Side-chain changes in a minibinder against a bacterial peptidyl-prolyl cis-trans isomerase

The starting design is a helical minibinder of 65 residues that rests its first and third helices against a bacterial peptidyl-prolyl cis-trans isomerase. All structures and binding outcomes here are computed, not measured.

Target sequence: MKRKLITCVRNISLRFTIKKVTLNTLLLLMLCVPQMSNAQETVTTSSGLIISDQTIGNGAEAEAGQNVAVHYTGWLYENGSKGKKFDSSVDRNQVFSFPLGAGRVIPGWDEGVQGMKIGGKRTLIIPSNLAYGPSGAGGVIPPNATLLFEIELIEIR

Starting binder: PSEEEIRETKLSLLRIIIEGNYDPDYLDEQLQELIDSGLYTDEQIEELRESVDNLKEWIRWLRSQ

Backbone model:
Amino acid sequence: MKRKLITCVRNISLRFTIKKVTLNTLLLLMLCVPQMSNAQETVTTSSGLIISDQTIGNGAEAEAGQNVAVHYTGWLYENGSKGKKFDSSVDRNQVFSFPLGAGRVIPGWDEGVQGMKIGGKRTLIIPSNLAYGPSGAGGVIPPNATLLFEIELIEIR
Amino acid sequence: PSEEEIRETKLSLLRIIIEGNYDPDYLDEQLQELIDSGLYTDEQIEELRESVDNLKEWIRWLRSQ
């Protein structure tokens, strides 16, 4: 009970503590809304990958060289929104595991999953040059398709 | 097999390449197993063959990057 209360205070912030630290409390609140913050900031990397964290995880951070397990759902991305869903590990109730940074998944995944923490949820908008390119894929992904993936990091193995 | 089932078969071929070692001979083996199953019409086999050929084209493009 007491250990859970200490953890909760750390996650909610120290704003209970007092009037004389209102400026520091405000600054601390802006810095210490990490666990429940919606990381709605969108980043475009130099490769053209667009990353938006929906949830920041609490656990270990995924790095190249590790084997990771994720849940994902993928859509075609058309006119700034989700198009047709083409695949989902959630629908199969089966996590997908791969060696991160090893070229075993599309380049947008090898770049985009790095830095996720266990329990995190991330959206990747992946231009075709980081995915399936001018040919598309197997009649499932059309040529030159931009993709949207929602990815949850389940485990680092 | 329904149109949806054919689509799921194509997606399974895509997952096998993503999960595996990008071996185009393995794709040919998987296509041959589908042919040998006797479950598909000639038109459906042609559709699956086109899917495999397209996956091989993607692998070649990816390796050229």

Helix 1 of the binder lies across the target's strand residues Phe86, Asp87 and Phe96, and the loop after it meets target Arg104. Helix 3 follows the target loop running from Ala131 to Ile141, making hydrogen bonds to its backbone. Each mutant is compared with the parent, meaning the best design so far.

1. Binder Arg15 goes to Gln and Tyr22 to Val. Arg15 forms a salt bridge with target Asp87, while Tyr22 lies against target Arg104 and hydrogen-bonds to its backbone. The mutant underperforms badly in silico. It cannot be placed reliably on the target, so lost charge pairing and valine's shorter reach are only possible causes.

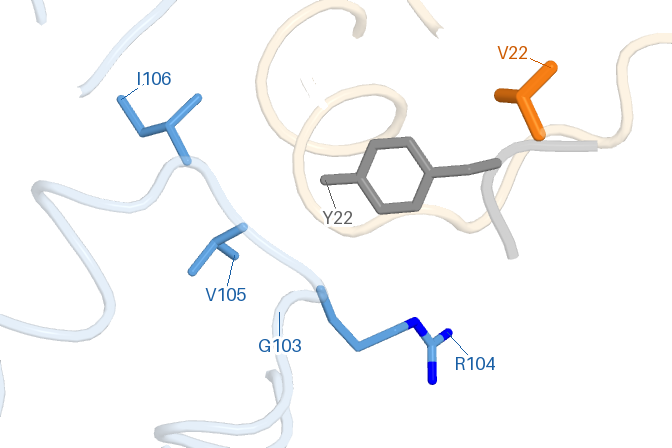
Tyr22 to Val, overlaid on the parent's pose near target Arg104 and Val105, with the old side chain gray, the new one orange and target residues blue. In every panel, a dashed line is a polar contact in that particular model; the text counts only contacts that most of the models share.

2. Lys10 changes to Arg and Gly20 to Ser. The lysine grazes target Gly138 and Val140, and the glycine has no consistent partner. In silico, this pair falls far below the parent, with no dependable binding pose. The contacts do not explain why, though the binder's loop may need glycine's backbone freedom.

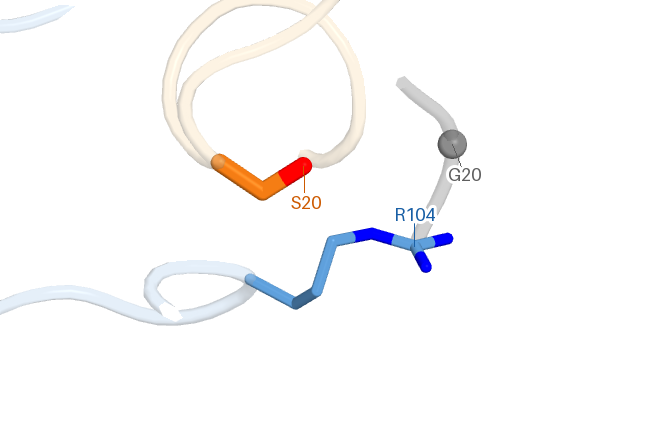
Gly20 to Ser, overlaid on the parent's pose near target Arg104.

3. Glu19, which rests on target Phe96, goes to Val. Asn54, which hydrogen-bonds to the backbone of target Ser135, Ala137 and Gly138, goes to Ser. The mutant underperforms in silico. Val19 keeps Phe96 and adds a backbone hydrogen bond to target Arg104, but Ser54 holds only Gly138, suggesting that serine is too short to span the loop.

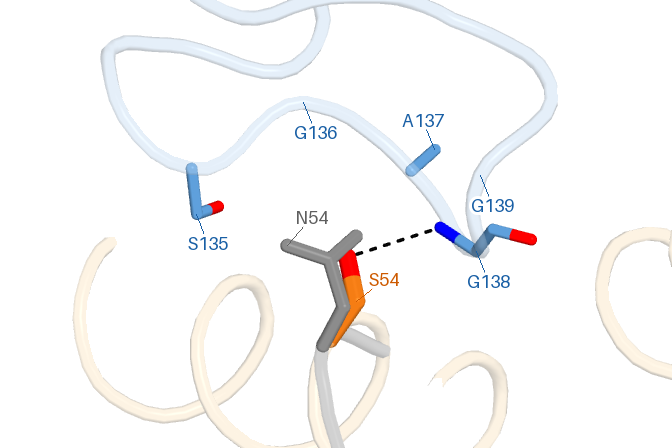
Asn54 to Ser, beside target Ser135 through Gly139.

4. This mutant takes Leu14 to Tyr and Ser51 to Tyr. Leu14 sits against target Tyr132 and Ala137, and Ser51 hydrogen-bonds to the backbone of target Gly138. It underperforms by a wide margin in silico. Its placement is uncertain, but either ring could crowd the target loop.

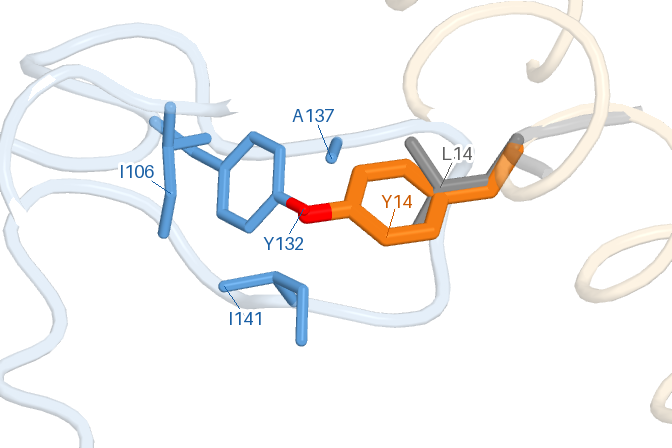
Leu14 to Tyr, overlaid on the parent's pose near target Tyr132, Ala137 and Ile141.

5. Leu14, beside target Tyr132 and Ala137, goes to Val, and Glu19, on target Phe96, goes to Ala. The parent outperforms this mutant in silico. Val14 keeps both partners, Ala19 gives up Phe96, and binder Asn54 loses its hydrogen bond to Ala137 and its packing against target Gly138. The shorter side chains probably loosen the fit.

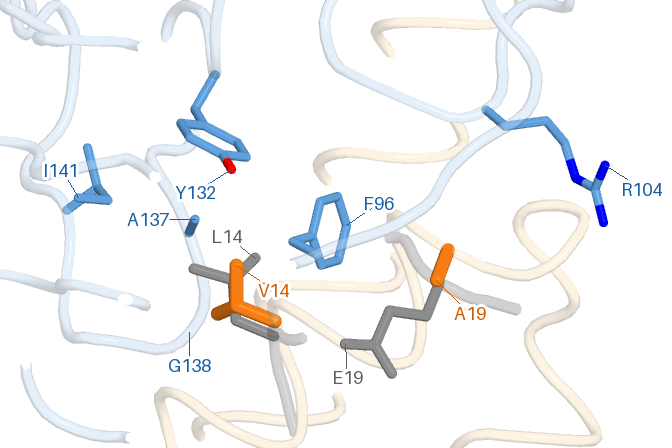
Leu14 to Val and Glu19 to Ala, with target Phe96, Arg104, Tyr132 and Ala137.

6. Lys10 changes to Gly and Tyr22 to Phe. Lys10 brushes target Gly138 and Val140, while Tyr22 hydrogen-bonds to the backbone of target Arg104. The result underperforms heavily in silico, and no clear pose emerges. Phenylalanine lacks the hydroxyl and glycine tends to destabilize helices, so either change could be responsible.

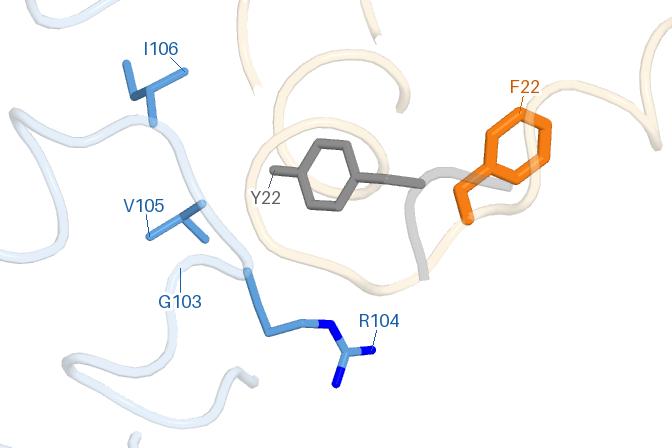
Tyr22 to Phe, overlaid on the parent's pose near target Gly103 through Ile106.

7. Leu11, which touches target Asp87, goes to Tyr, and Ser51, hydrogen-bonded to target Gly138, goes to Phe. In silico the mutant greatly underperforms. Tyr11 meets target Phe86 and Val140, and Phe51 covers target Ala137, Gly138 and Val140. However, binder positions 22 and 51 lose their hydrogen bonds, which may cost more than the new packing returns.

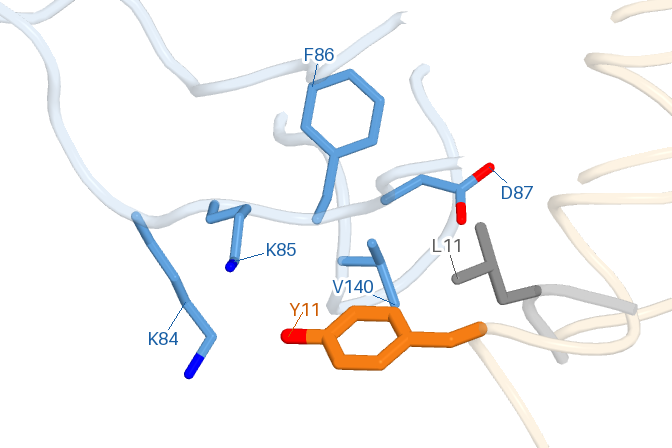
Leu11 to Tyr, with target Phe86, Asp87 and Val140.

8. The changes are Ile18 to Arg and Trp58 to Leu. Ile18 contacts target Phe96 and Val105. Trp58 lies against target Ile106 and Tyr132 and hydrogen-bonds to the Ala131 backbone. The parent far outperforms this mutant in silico. No trustworthy pose is available, and although a charge among nonpolar neighbors is a plausible cause, the two changes cannot be separated.

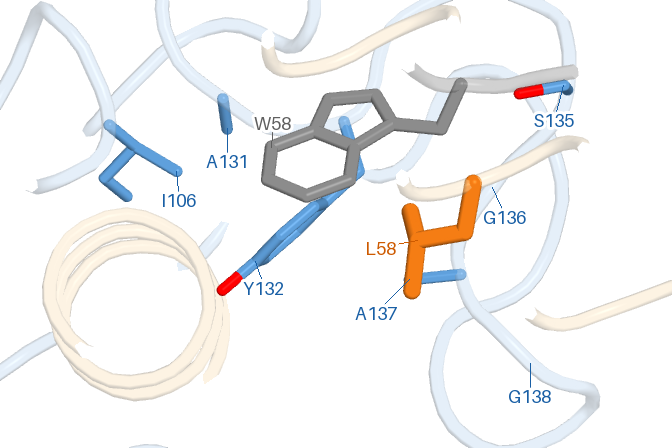
Trp58 to Leu, overlaid on the parent's pose near target Ile106, Ala131 and Tyr132.

9. Leu11, on target Asp87, goes to Ile, as does Leu55, on target Ala137 and Gly138. This mutant outperforms the parent in silico, and both changes are carried forward. Ile11 keeps Asp87 and adds target Phe86 and Val140, Ile55 retains only Gly138, and binder Arg7 settles against target Lys84. The added nonpolar packing at position 11 is the likelier benefit, though neither change is tested alone.

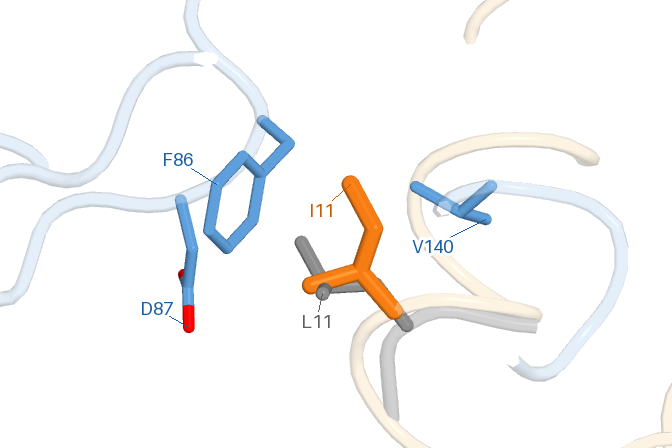
Leu11 to Ile, with target Phe86, Asp87 and Val140.

10. Ile11 goes to Trp and Leu14 to Arg. Ile11 touches target Phe86, Asp87 and Val140, and Leu14 touches target Tyr132 and Ala137. Against the new parent, the mutant underperforms severely in silico. Its pose is unresolved, but a bulky ring and a charge may both fit poorly on this largely nonpolar patch.

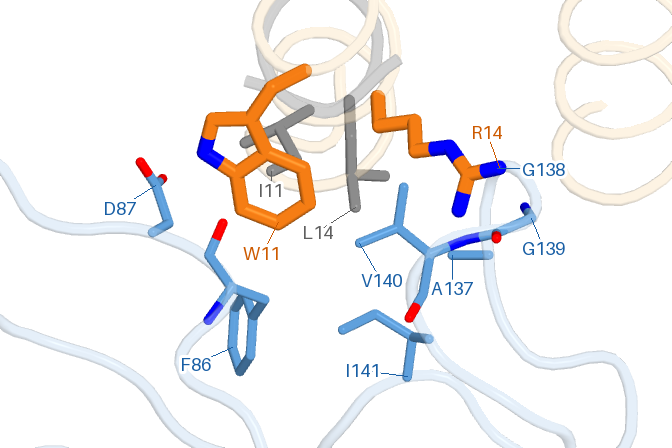
Ile11 to Trp and Leu14 to Arg, overlaid on the parent's pose near target Phe86, Asp87, Val140 and Ile141.

11. Ser51, hydrogen-bonded to and nestled against target Gly138, changes to Gln, and so does Glu57, which leans on target Ser135. The pair underperforms sharply in silico. Gln51 keeps the hydrogen bond without the packing, Gln57 only skims Ser135, and binder Ile55 and Ile11 lose target Gly138 and Phe86, respectively. A longer residue at 51 may hold the loop away.

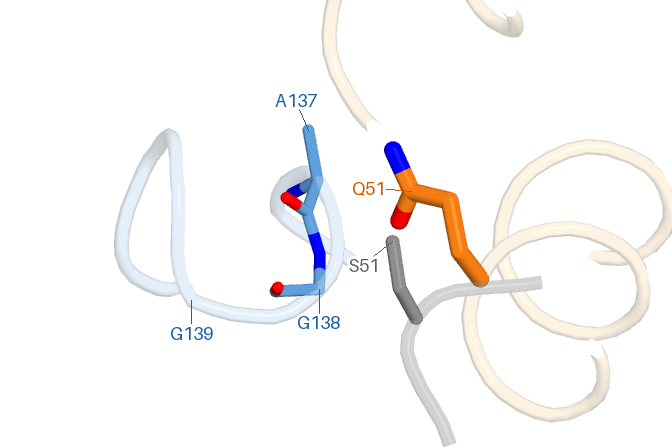
Ser51 to Gln, with target Ala137, Gly138 and Gly139.

12. Ser51 goes to Phe and Asn54 to Ser. Both hydrogen-bond to the backbone of target Gly138, and Asn54 also reaches target Ser135 and Ala137. In silico, the parent outperforms the mutant by far. Phe51 spreads over target Ala137, Gly138 and Val140, while Ser54 bonds only to Gly138. Extra packing again seems a poor substitute for hydrogen bonds to this loop.

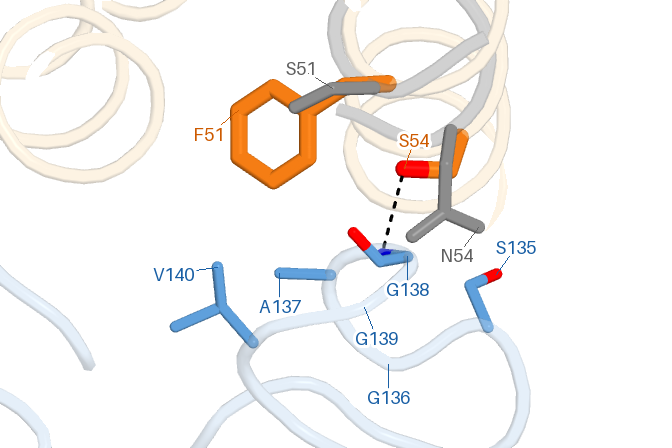
Asn54 to Ser and Ser51 to Phe, with target Ser135 through Val140.

13. Tyr22, the partner of target Arg104, changes to Ile, and Trp58, which contacts target Ile106, Ala131 and Tyr132, changes to Leu. The mutant strongly underperforms in silico and finds no settled pose. Every replacement of Tyr22 has fared badly, suggesting that its ring and hydroxyl matter, although each came with a second change.

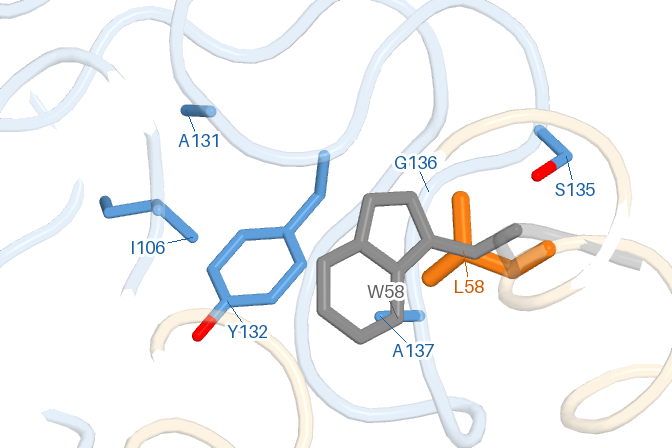
Trp58 to Leu, overlaid on the parent's pose near target Ile106, Tyr132 and Ala137.

14. Arg7 goes to Gly and Asn21 to Tyr. Arg7 lies against target Lys84 despite their like charges, and in this parent Asn21 touches and hydrogen-bonds to target Arg104. This combination underperforms greatly in silico. Gly7 makes no lasting contact, and Tyr21 touches Arg104 without the bond. Those losses, or a less stable helix, could account for the drop.

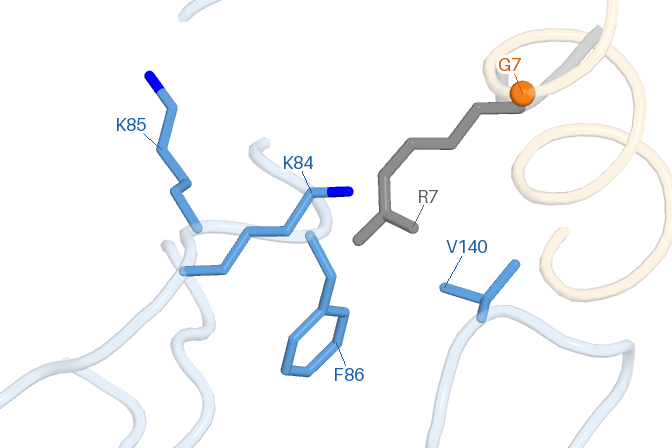
Arg7 to Gly, with target Lys84, Lys85 and Phe86.

15. Trp58 changes to Tyr and Trp61 to Lys. Trp58 contacts target Ile106, Ala131 and Tyr132, and Trp61 covers target Asn129, Gly133 and Pro134. In silico the mutant underperforms by a large margin. Tyr58 keeps only Tyr132, and Lys61 trades the ring's packing for a hydrogen bond to target Ser135. Uncovering the glycine and proline may be the costly part.

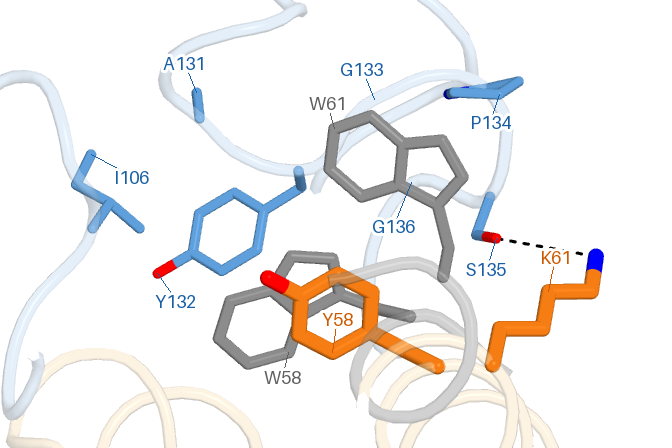
Trp58 to Tyr and Trp61 to Lys, with target Tyr132, Gly133, Pro134 and Ser135.

16. Ile55, on target Gly138, returns to Leu, and Trp58, against target Ile106, Ala131 and Tyr132, goes to Val. The mutant outperforms in silico and becomes the parent. Leu55 regains target Ala137, and Val58 touches Tyr132 and Ala137, without the Ala131 hydrogen bond. Binder Leu14 shifts from Tyr132 to target Val140 and Ile141, while binder Arg7 bonds to the backbone of target Lys85. A smaller residue at 58 may let the helices reseat, though Leu55 could share the credit.

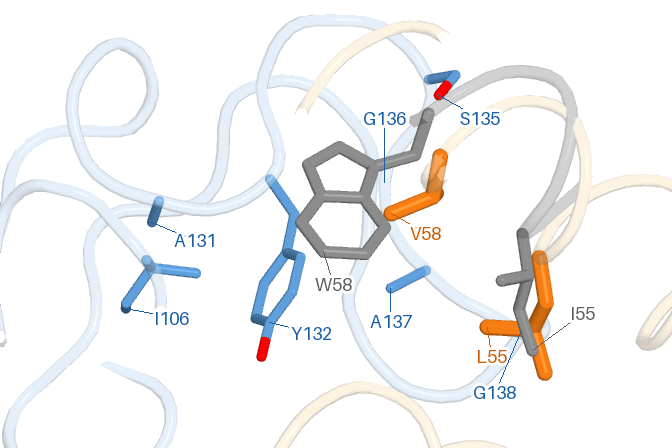
Trp58 to Val and Ile55 to Leu, with target Tyr132, Ala137 and Gly138.

Mutant 16 is the best design overall and far outperforms the start in silico. Its net changes are Leu11 to Ile and Trp58 to Val.

Final binder: PSEEEIRETKISLLRIIIEGNYDPDYLDEQLQELIDSGLYTDEQIEELRESVDNLKEVIRWLRSQ

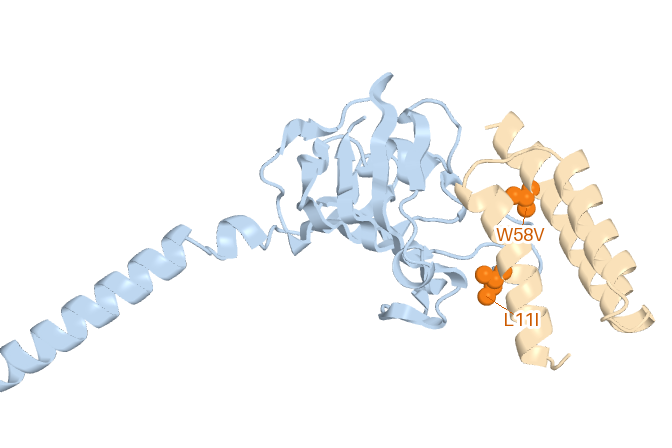
The final complex, with the target pale blue, the binder pale orange, and the changed side chains Ile11 and Val58 as orange spheres.

Against this target, the predictions favor modest aliphatic side chains at the center of the interface. Binder Ile11, Leu14 and Ile18 together cover target Tyr72, Phe86, Val140 and Ile141, while binder Leu55, Val58 and Leu62 cover target Ile106, Tyr132, Ala137 and Gly138. The exposed backbone of the glycine-rich target loop appears to suit compact hydrogen-bonding residues, namely binder Ser51 and Asn54. Around these, the favored designs keep binder Trp61 over target Pro134, binder Tyr22 against target Arg104, and binder Arg15 paired with target Asp87.

The predictions disfavor aromatic rings at binder positions 11, 14 and 51, positive charges at 14, 18 and 61, and glycine within helix 1. Because every mutant carries two changes, these preferences for individual positions remain inferences.